The target was UPF0235 protein A11Q_525 from Pseudobdellovibrionaceae, possibly just one domain of it. The site lay mainly along its C-terminal helix and tail, with a nearby strand and loops at the edges. The binder was a 120-residue nanobody, numbered here sequentially along the chain. Nothing was measured in the lab: every structure and every effect was computed.

Target sequence: MKLKVLIQPNAKKSEAIGLHDGAVKIKIKAPPVDGAANEALIAFISKTLSIPKKNVTILHGHTGRNKLLEIDYDANVDDVIRLLCQDR

Starting nanobody: QVQLQESGGGLVQAGGSLRLSCAASGSTFSKNSIGWYRQAPGKQRELLASINSKGKTTYADSVKDRFTISRDNAKNTVYLQINSLKPEDTAVYYCNSLRLLPSGGYLSYWGQGTQVTVSS

The two are predicted to dock like this:
Amino acid sequence: MKLKVLIQPNAKKSEAIGLHDGAVKIKIKAPPVDGAANEALIAFISKTLSIPKKNVTILHGHTGRNKLLEIDYDANVDDVIRLLCQDR
Amino acid sequence: QVQLQESGGGLVQAGGSLRLSCAASGSTFSKNSIGWYRQAPGKQRELLASINSKGKTTYADSVKDRFTISRDNAKNTVYLQINSLKPEDTAVYYCNSLRLLPSGGYLSYWGQGTQVTVSS
């Protein structure tokens, strides 16, 4: 499934904070350096959904705040959004 | 098992308001995400609002100015206040409970729905 995200780096912890115009806003505990923020984003989704990191791929936006992800996970987009926004 | 019962639907004039209730039985709401959806005839079911176990809310852009979700964990109930209703809001409204499992799966439970009909 495909998921639009809007990241905010330099956060104190990684967390999904809401939905805006079809994108999930996600705070990322990482500096705004492409490799670090992207790794932290993949790790956050992998941990939250309990799926391998290889199931999370950045298709577009590797250098920007707006990203399109491919997630190999058996759920619709609305369920994934709600699962990401749950506190663990 | 969780069983969900929606109530509060009905016929209302355009511009009116309704308060929908989603009551749970058989388990604890306090650890679950609760979402309100609607489905009009011939359309796909759409997420309107959700509230997580800590009370954080999410709204679809189309309803964020008119709909308010809230939860009362003591009553195992989630509410959806729906204001400034339009004929386009006519649909069956469903609540859904999601709980992420430690094993990486999740549990999803649907209520039976409550009809909201908005006349012009």

In the starting model, the nanobody's Ser33, Tyr37 and Asn96 hydrogen-bonded to the target's Arg82, while Leu100 and Tyr106 of CDR3 lay against the target's Leu83. Each mutant was compared with the parent, meaning the best design up to that point.

The Ile34 to Met mutant, in CDR1, was predicted to bind just as the parent did. Either side chain only grazed the target's Arg82, so there was probably little to gain. A new salt bridge between the binder's Lys54 and the target's Asp87 brought no evident benefit.

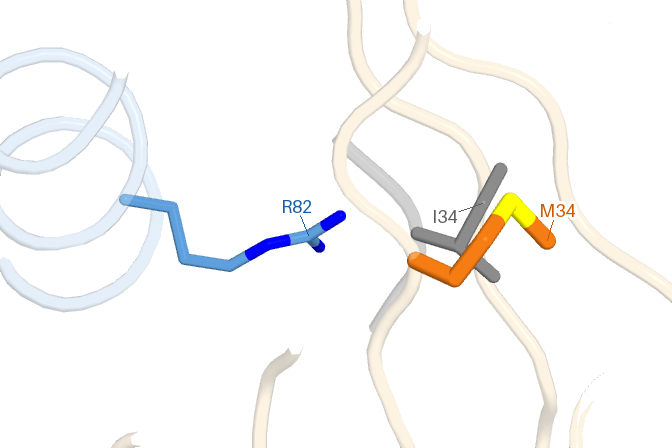
Ile34 to Met beside the target's Arg82, with the old side chain gray, the new one orange and target residues blue. The close-ups each come from a single predicted structure, whose polar contacts are dashed; the description keeps to bonds found in a majority of the models.

The computed effect of Pro102 to Gly, in CDR3, was neutral. Both residues sat at the fringe, just brushing the target's Ser50, and the rigidity of the proline ring seemed dispensable there.

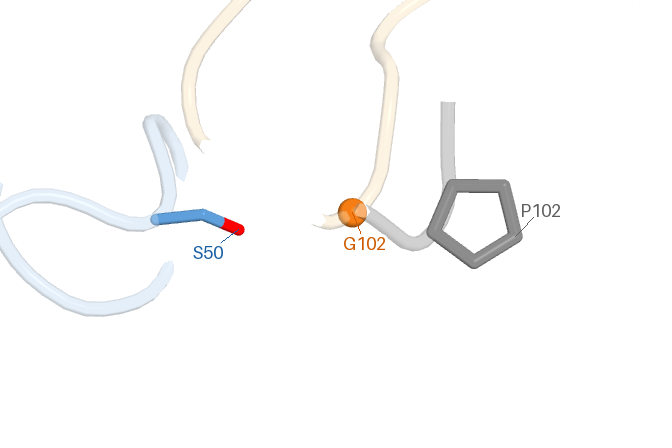
Pro102 to Gly near the target's Ser50.

In CDR2, Lys56 to Tyr improved predicted binding. The lysine had hardly reached the target's Glu15, whereas the tyrosine lay against the target's Arg88, and the binder's Asn52 gained hydrogen bonds to the backbone of the target's Gln86 and Arg88. A neutral ring is plausibly a better neighbor for arginine than another positive charge. This mutant became the parent.

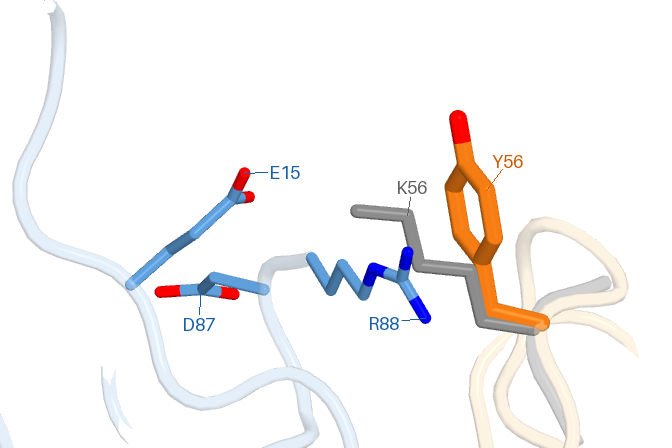
Lys56 to Tyr with the target's Glu15, Asp87 and Arg88.

Ile34 to Met was then set against this new parent, and its modelled binding was indistinguishable. As before, the position made only glancing contact with the target's Arg82.

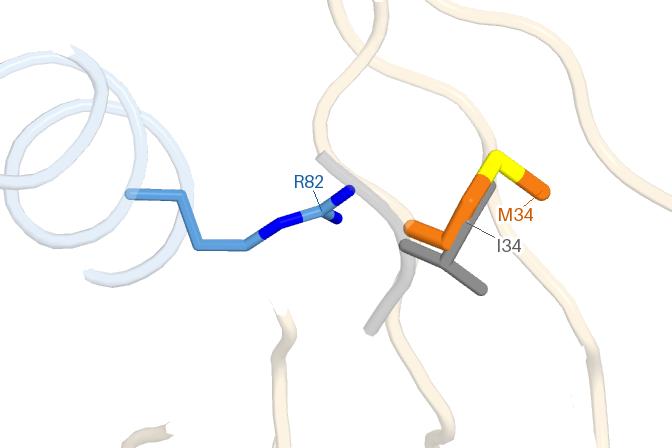
Ile34 to Met in the Tyr56 background, beside the target's Arg82.

The Tyr56 to Gln mutant was expected to bind about as well as the parent. Glutamine still rested on the target's Arg88 and added a hydrogen bond to it, although the binder's Asn52 lost the two backbone bonds it had just acquired. Apparently this position did not require an aromatic ring, and a neutral amide could serve. Tyrosine stayed.

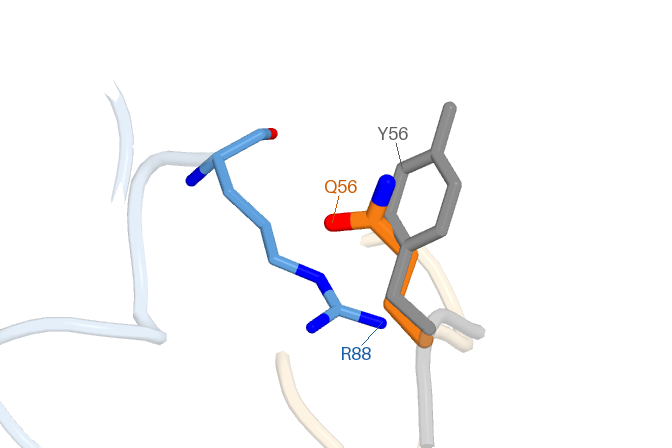
Tyr56 to Gln with the target's Arg88.

The predicted effect of Gly104 to Thr, in CDR3, was also neutral. The glycine backbone had hydrogen-bonded to the target's Tyr73, while threonine merely skimmed the target's Ser50. The binder's Tyr106 meanwhile switched its hydrogen bond from the backbone of the target's Asp74 to Asp79, suggesting that the loop had more than one acceptable way to settle.

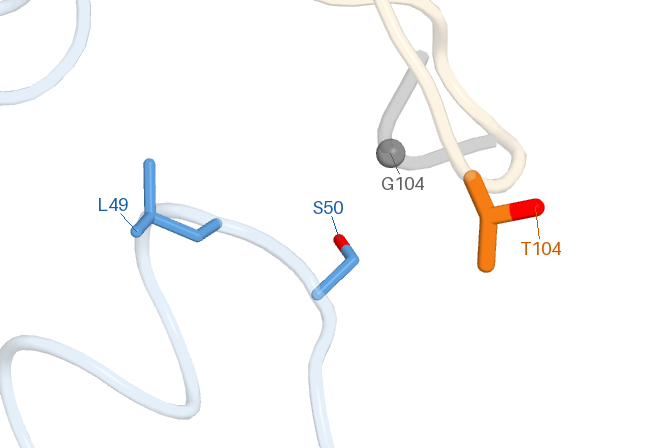
Gly104 to Thr near the target's Leu49 and Ser50.

Tyr106 to Thr, also in CDR3, impaired binding in the prediction. The tyrosine had covered the target's Ala75 and Leu83 and hydrogen-bonded to the backbone of Asp74. Threonine made only faint contact with the target's Tyr73 and Leu83, and the binder's Asn52 lost backbone bonds as well. The short side chain most likely could not span this partly nonpolar patch.

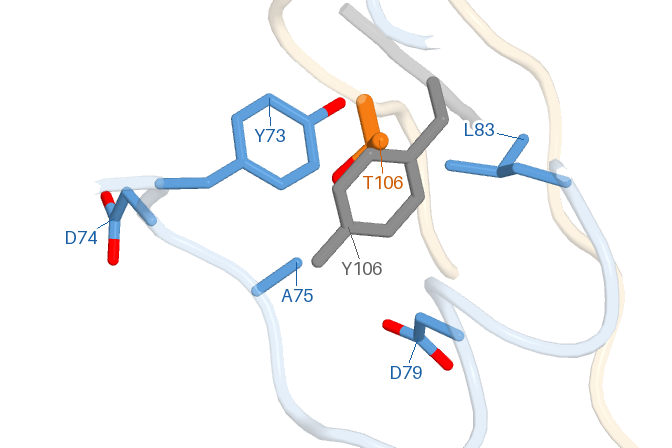
Tyr106 to Thr with the target's Tyr73, Asp74, Ala75, Asp79 and Leu83.

The Thr58 to Phe mutant, in CDR2, came out superior to the parent in computed binding. Threonine had packed only against the target's Gly18. Phenylalanine reached Gly18 and Leu19 on the strand together with Ile81, Arg82 and Cys85 on the helix, apparently filling a largely hydrophobic hollow between the two. The neighboring Tyr56 also gained packing and a backbone hydrogen bond with the target's Ile17. The new parent carried both Tyr56 and Phe58.

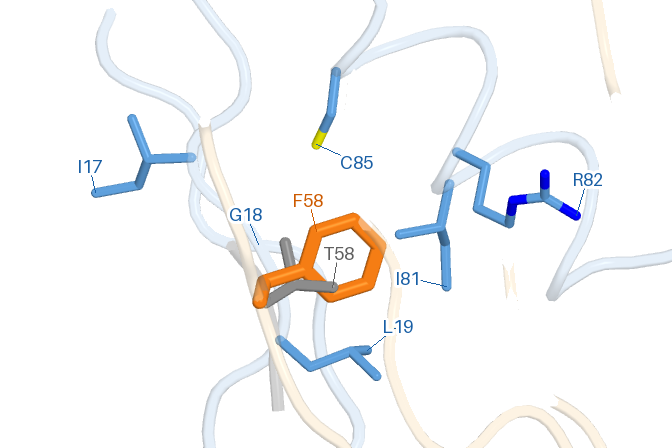
Thr58 to Phe among the target's Ile17, Gly18, Leu19, Ile81, Arg82 and Cys85.

The Lys54 to Pro mutant, in CDR2, was predicted to bind less tightly than the parent. Lysine had hydrogen-bonded to the backbone of the target's Asp87, whereas proline only grazed Arg88. That bond may have contributed, but proline also removes a backbone NH and restricts the loop's geometry, and the contacts could not separate these causes.

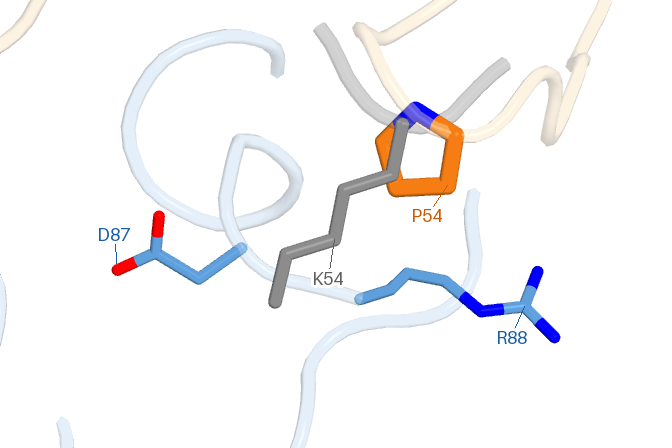
Lys54 to Pro with the target's Asp87 and Arg88.

The modelled effect of Pro102 to Gly, repeated on this parent, was again neutral. The position remained at the margin near the target's Ser50, and the binder's Tyr106 once more traded the target's Asp74 for Asp79 at no apparent cost.

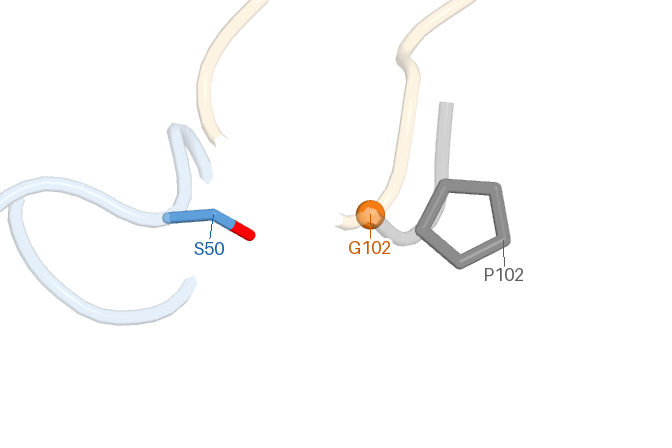
Pro102 to Gly in the Tyr56 and Phe58 background, near the target's Ser50.

Leu98 to Ile, in CDR3, had no appreciable effect on predicted binding. Isoleucine gave up leucine's contact with the target's Asp79 but stayed against Arg82 and Leu83. Either aliphatic shape seemed adequate to cover that part of the helix.

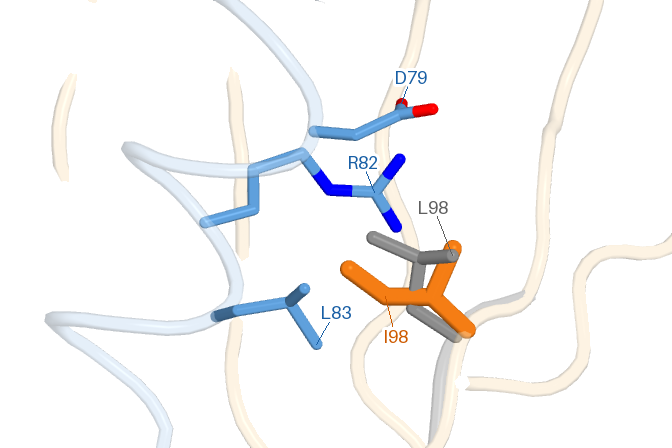
Leu98 to Ile with the target's Asp79, Arg82 and Leu83.

Set against the parent, the Phe58 to Trp mutant was far inferior in computed binding. Of the target surface that phenylalanine had covered, tryptophan kept only Leu19, losing Gly18, Ile81, Arg82 and Cys85. The binder's framework Tyr37 also lost contacts with the target's Asp79 and Arg82. The likely reading is that the hollow had room for a single ring but not for an indole.

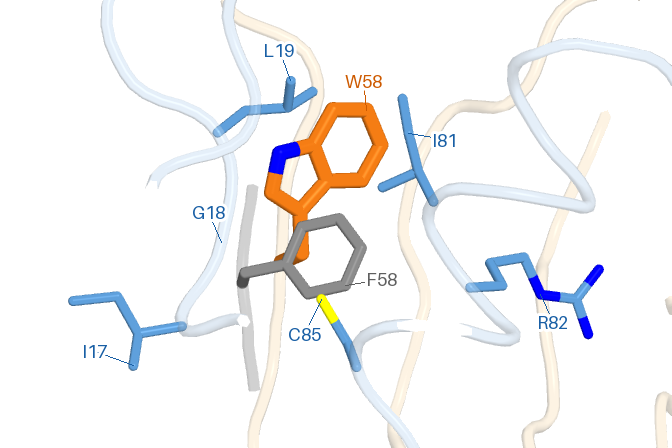
Phe58 to Trp among the target's Ile17, Gly18, Leu19, Ile81, Arg82 and Cys85.

The Tyr56 to Phe mutant was expected to bind much as the parent did. Removing the hydroxyl cost the hydrogen bond to the backbone of the target's Ile17, but the ring still lay on Ile17 and Arg88 and now met Cys85 too. The hydroxyl therefore looked optional.

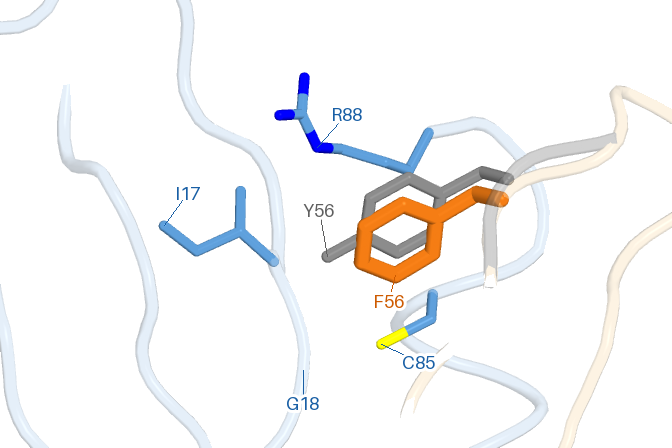
Tyr56 to Phe with the target's Ile17, Gly18, Cys85 and Arg88.

The predicted effect of Ser103 to Arg, in CDR3, was neutral. Neither residue made a lasting contact with the target, so the added charge presumably faced solvent. The binder's Lys54 lost its bond to the target's Asp87 without penalty, which hinted that the earlier proline had done more than remove that bond.

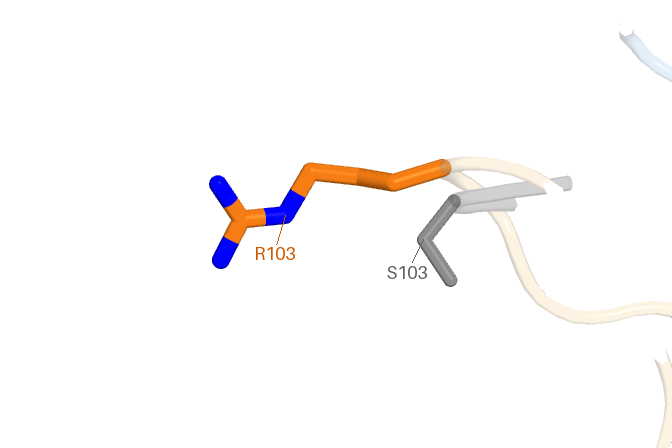
Ser103 to Arg, with no target residue close enough to be drawn.

Leu100 to His, in CDR3, left modelled binding essentially unchanged. Leucine had packed against the target's Leu83 and Gln86. Histidine kept Leu83, let go of Gln86 and hydrogen-bonded to the backbone of the target's Thr48, which looked like an even exchange of packing for a polar contact.

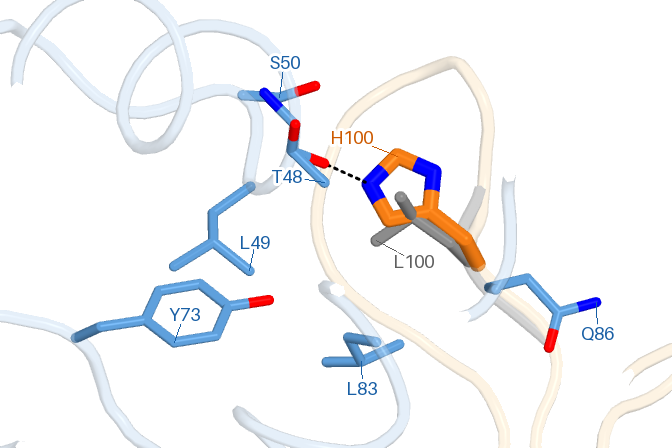
Leu100 to His with the target's Thr48, Leu49, Ser50, Tyr73, Leu83 and Gln86.

The Tyr56 to Glu mutant proved inferior to the parent in predicted binding. One might have expected a salt bridge to the target's Arg88, but glutamate made no stable contact at all. The tyrosine's interactions with the target's Ile17 and Arg88 went, along with backbone bonds from the binder's Asn52 and Lys54 to the target's tail. Since Tyr, Phe and Gln had all done comparably, and Lys and Glu less well, the position seemed to prefer an uncharged side chain that could lie along the arginine.

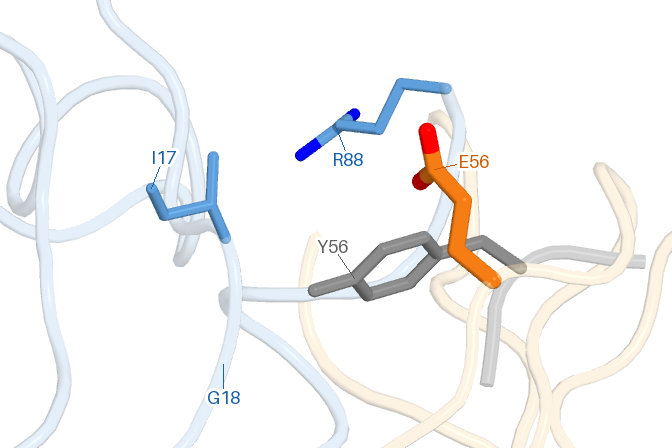
Tyr56 to Glu with the target's Ile17, Gly18 and Arg88.

The Ser50 to Asp mutant, in the binder's CDR2, was predicted to bind more tightly than the parent. Serine had simply rested against the target's Arg82, and aspartate kept that contact while adding a salt bridge. The binder's Ser33 moved a hydrogen bond from Arg82 to the target's Gln86. An arginine so enclosed by the binder probably benefited from a short, well-placed countercharge. Asp50 joined Tyr56 and Phe58 in the parent.

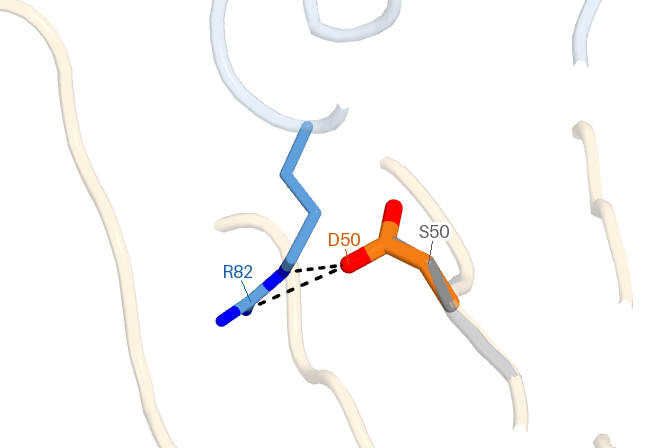
The binder's Ser50 to Asp with the target's Arg82.

The computed effect of Gly35 to Trp, in CDR1, was strongly negative. Glycine had scarcely touched the target's Arg82. Tryptophan pressed on Arg82 and Gln86, but the whole binder shifted, and Ser33 lost its backbone bond to Arg82 while framework Leu47 left the target's Asp78. The space above the glycine was probably needed to accommodate the arginine.

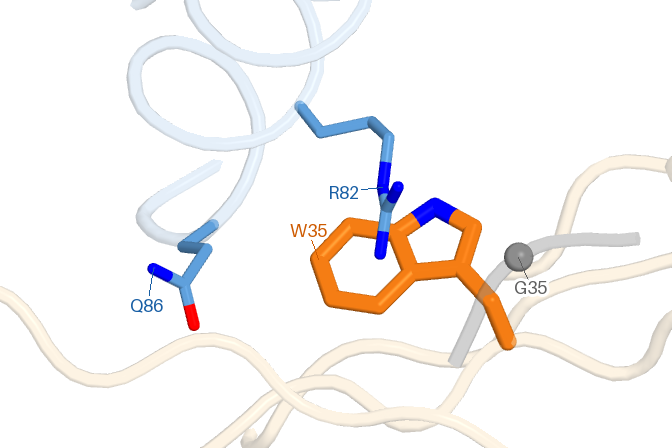
Gly35 to Trp with the target's Arg82 and Gln86.

Asn96 to Glu, at the base of CDR3, severely impaired predicted binding. Glutamate kept the backbone bond to the target's Arg82 and replaced asparagine's other hydrogen bond to it with a salt bridge, which sounds favorable. Yet the binder moved to a different pose, in which its Ser33 lost the backbone bond to Arg82, its Tyr37 no longer packed there, and its Asn52 let go of the backbone of the target's Gln86. With Asp50 already present, a second and longer acid may have crowded the arginine's surroundings in both size and charge.

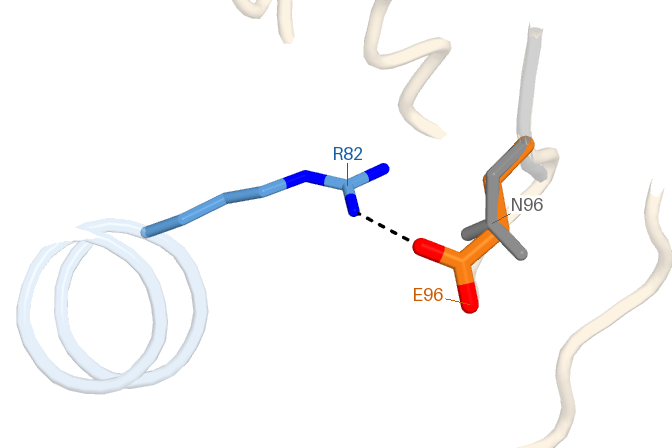
Asn96 to Glu with the target's Arg82, the old binder laid onto the new pose.

The best design overall thus carried Lys56 to Tyr, Thr58 to Phe and Ser50 to Asp, all in CDR2. It was predicted to bind far better than the starting nanobody, and its interface was modelled with confidence.

Final nanobody: QVQLQESGGGLVQAGGSLRLSCAASGSTFSKNSIGWYRQAPGKQRELLADINSKGYTFYADSVKDRFTISRDNAKNTVYLQINSLKPEDTAVYYCNSLRLLPSGGYLSYWGQGTQVTVSS

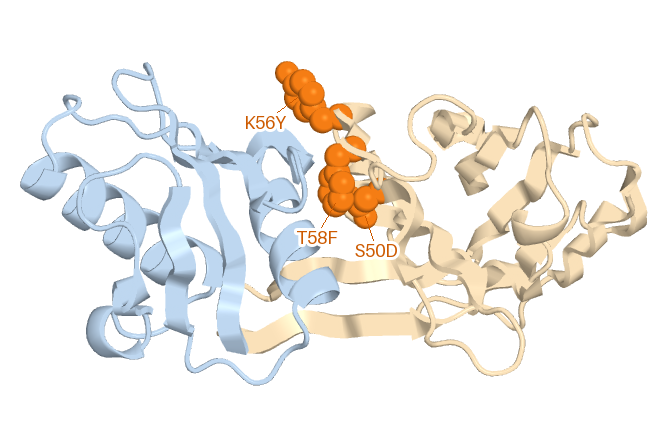
The whole final complex, with the target pale blue, the binder pale orange and the side chains that differ from the start as orange spheres.

Taken together, the predictions favored a binder built around the target's Arg82, with a short acid at binder position 50, neutral hydrogen-bonding partners in Ser33, Tyr37 and Asn96, and space left by Gly35. They favored phenylalanine at 58, between the target's strand and helix, and an uncharged Tyr, Phe or Gln at 56 against the target's Arg88, with the binder's Asn52 holding the nearby target backbone. Over the target's Leu83, they favored keeping the large ring of Tyr106, and accepted Leu or Ile at 98 and Leu or His at 100. Binder positions 34 and 102 to 104 were indifferent to the substitutions tried. The things to avoid, by these predictions, were tryptophan at 35 or 58, a charge at 56, proline at 54, a small residue such as threonine at 106, and glutamate at 96 alongside Asp50.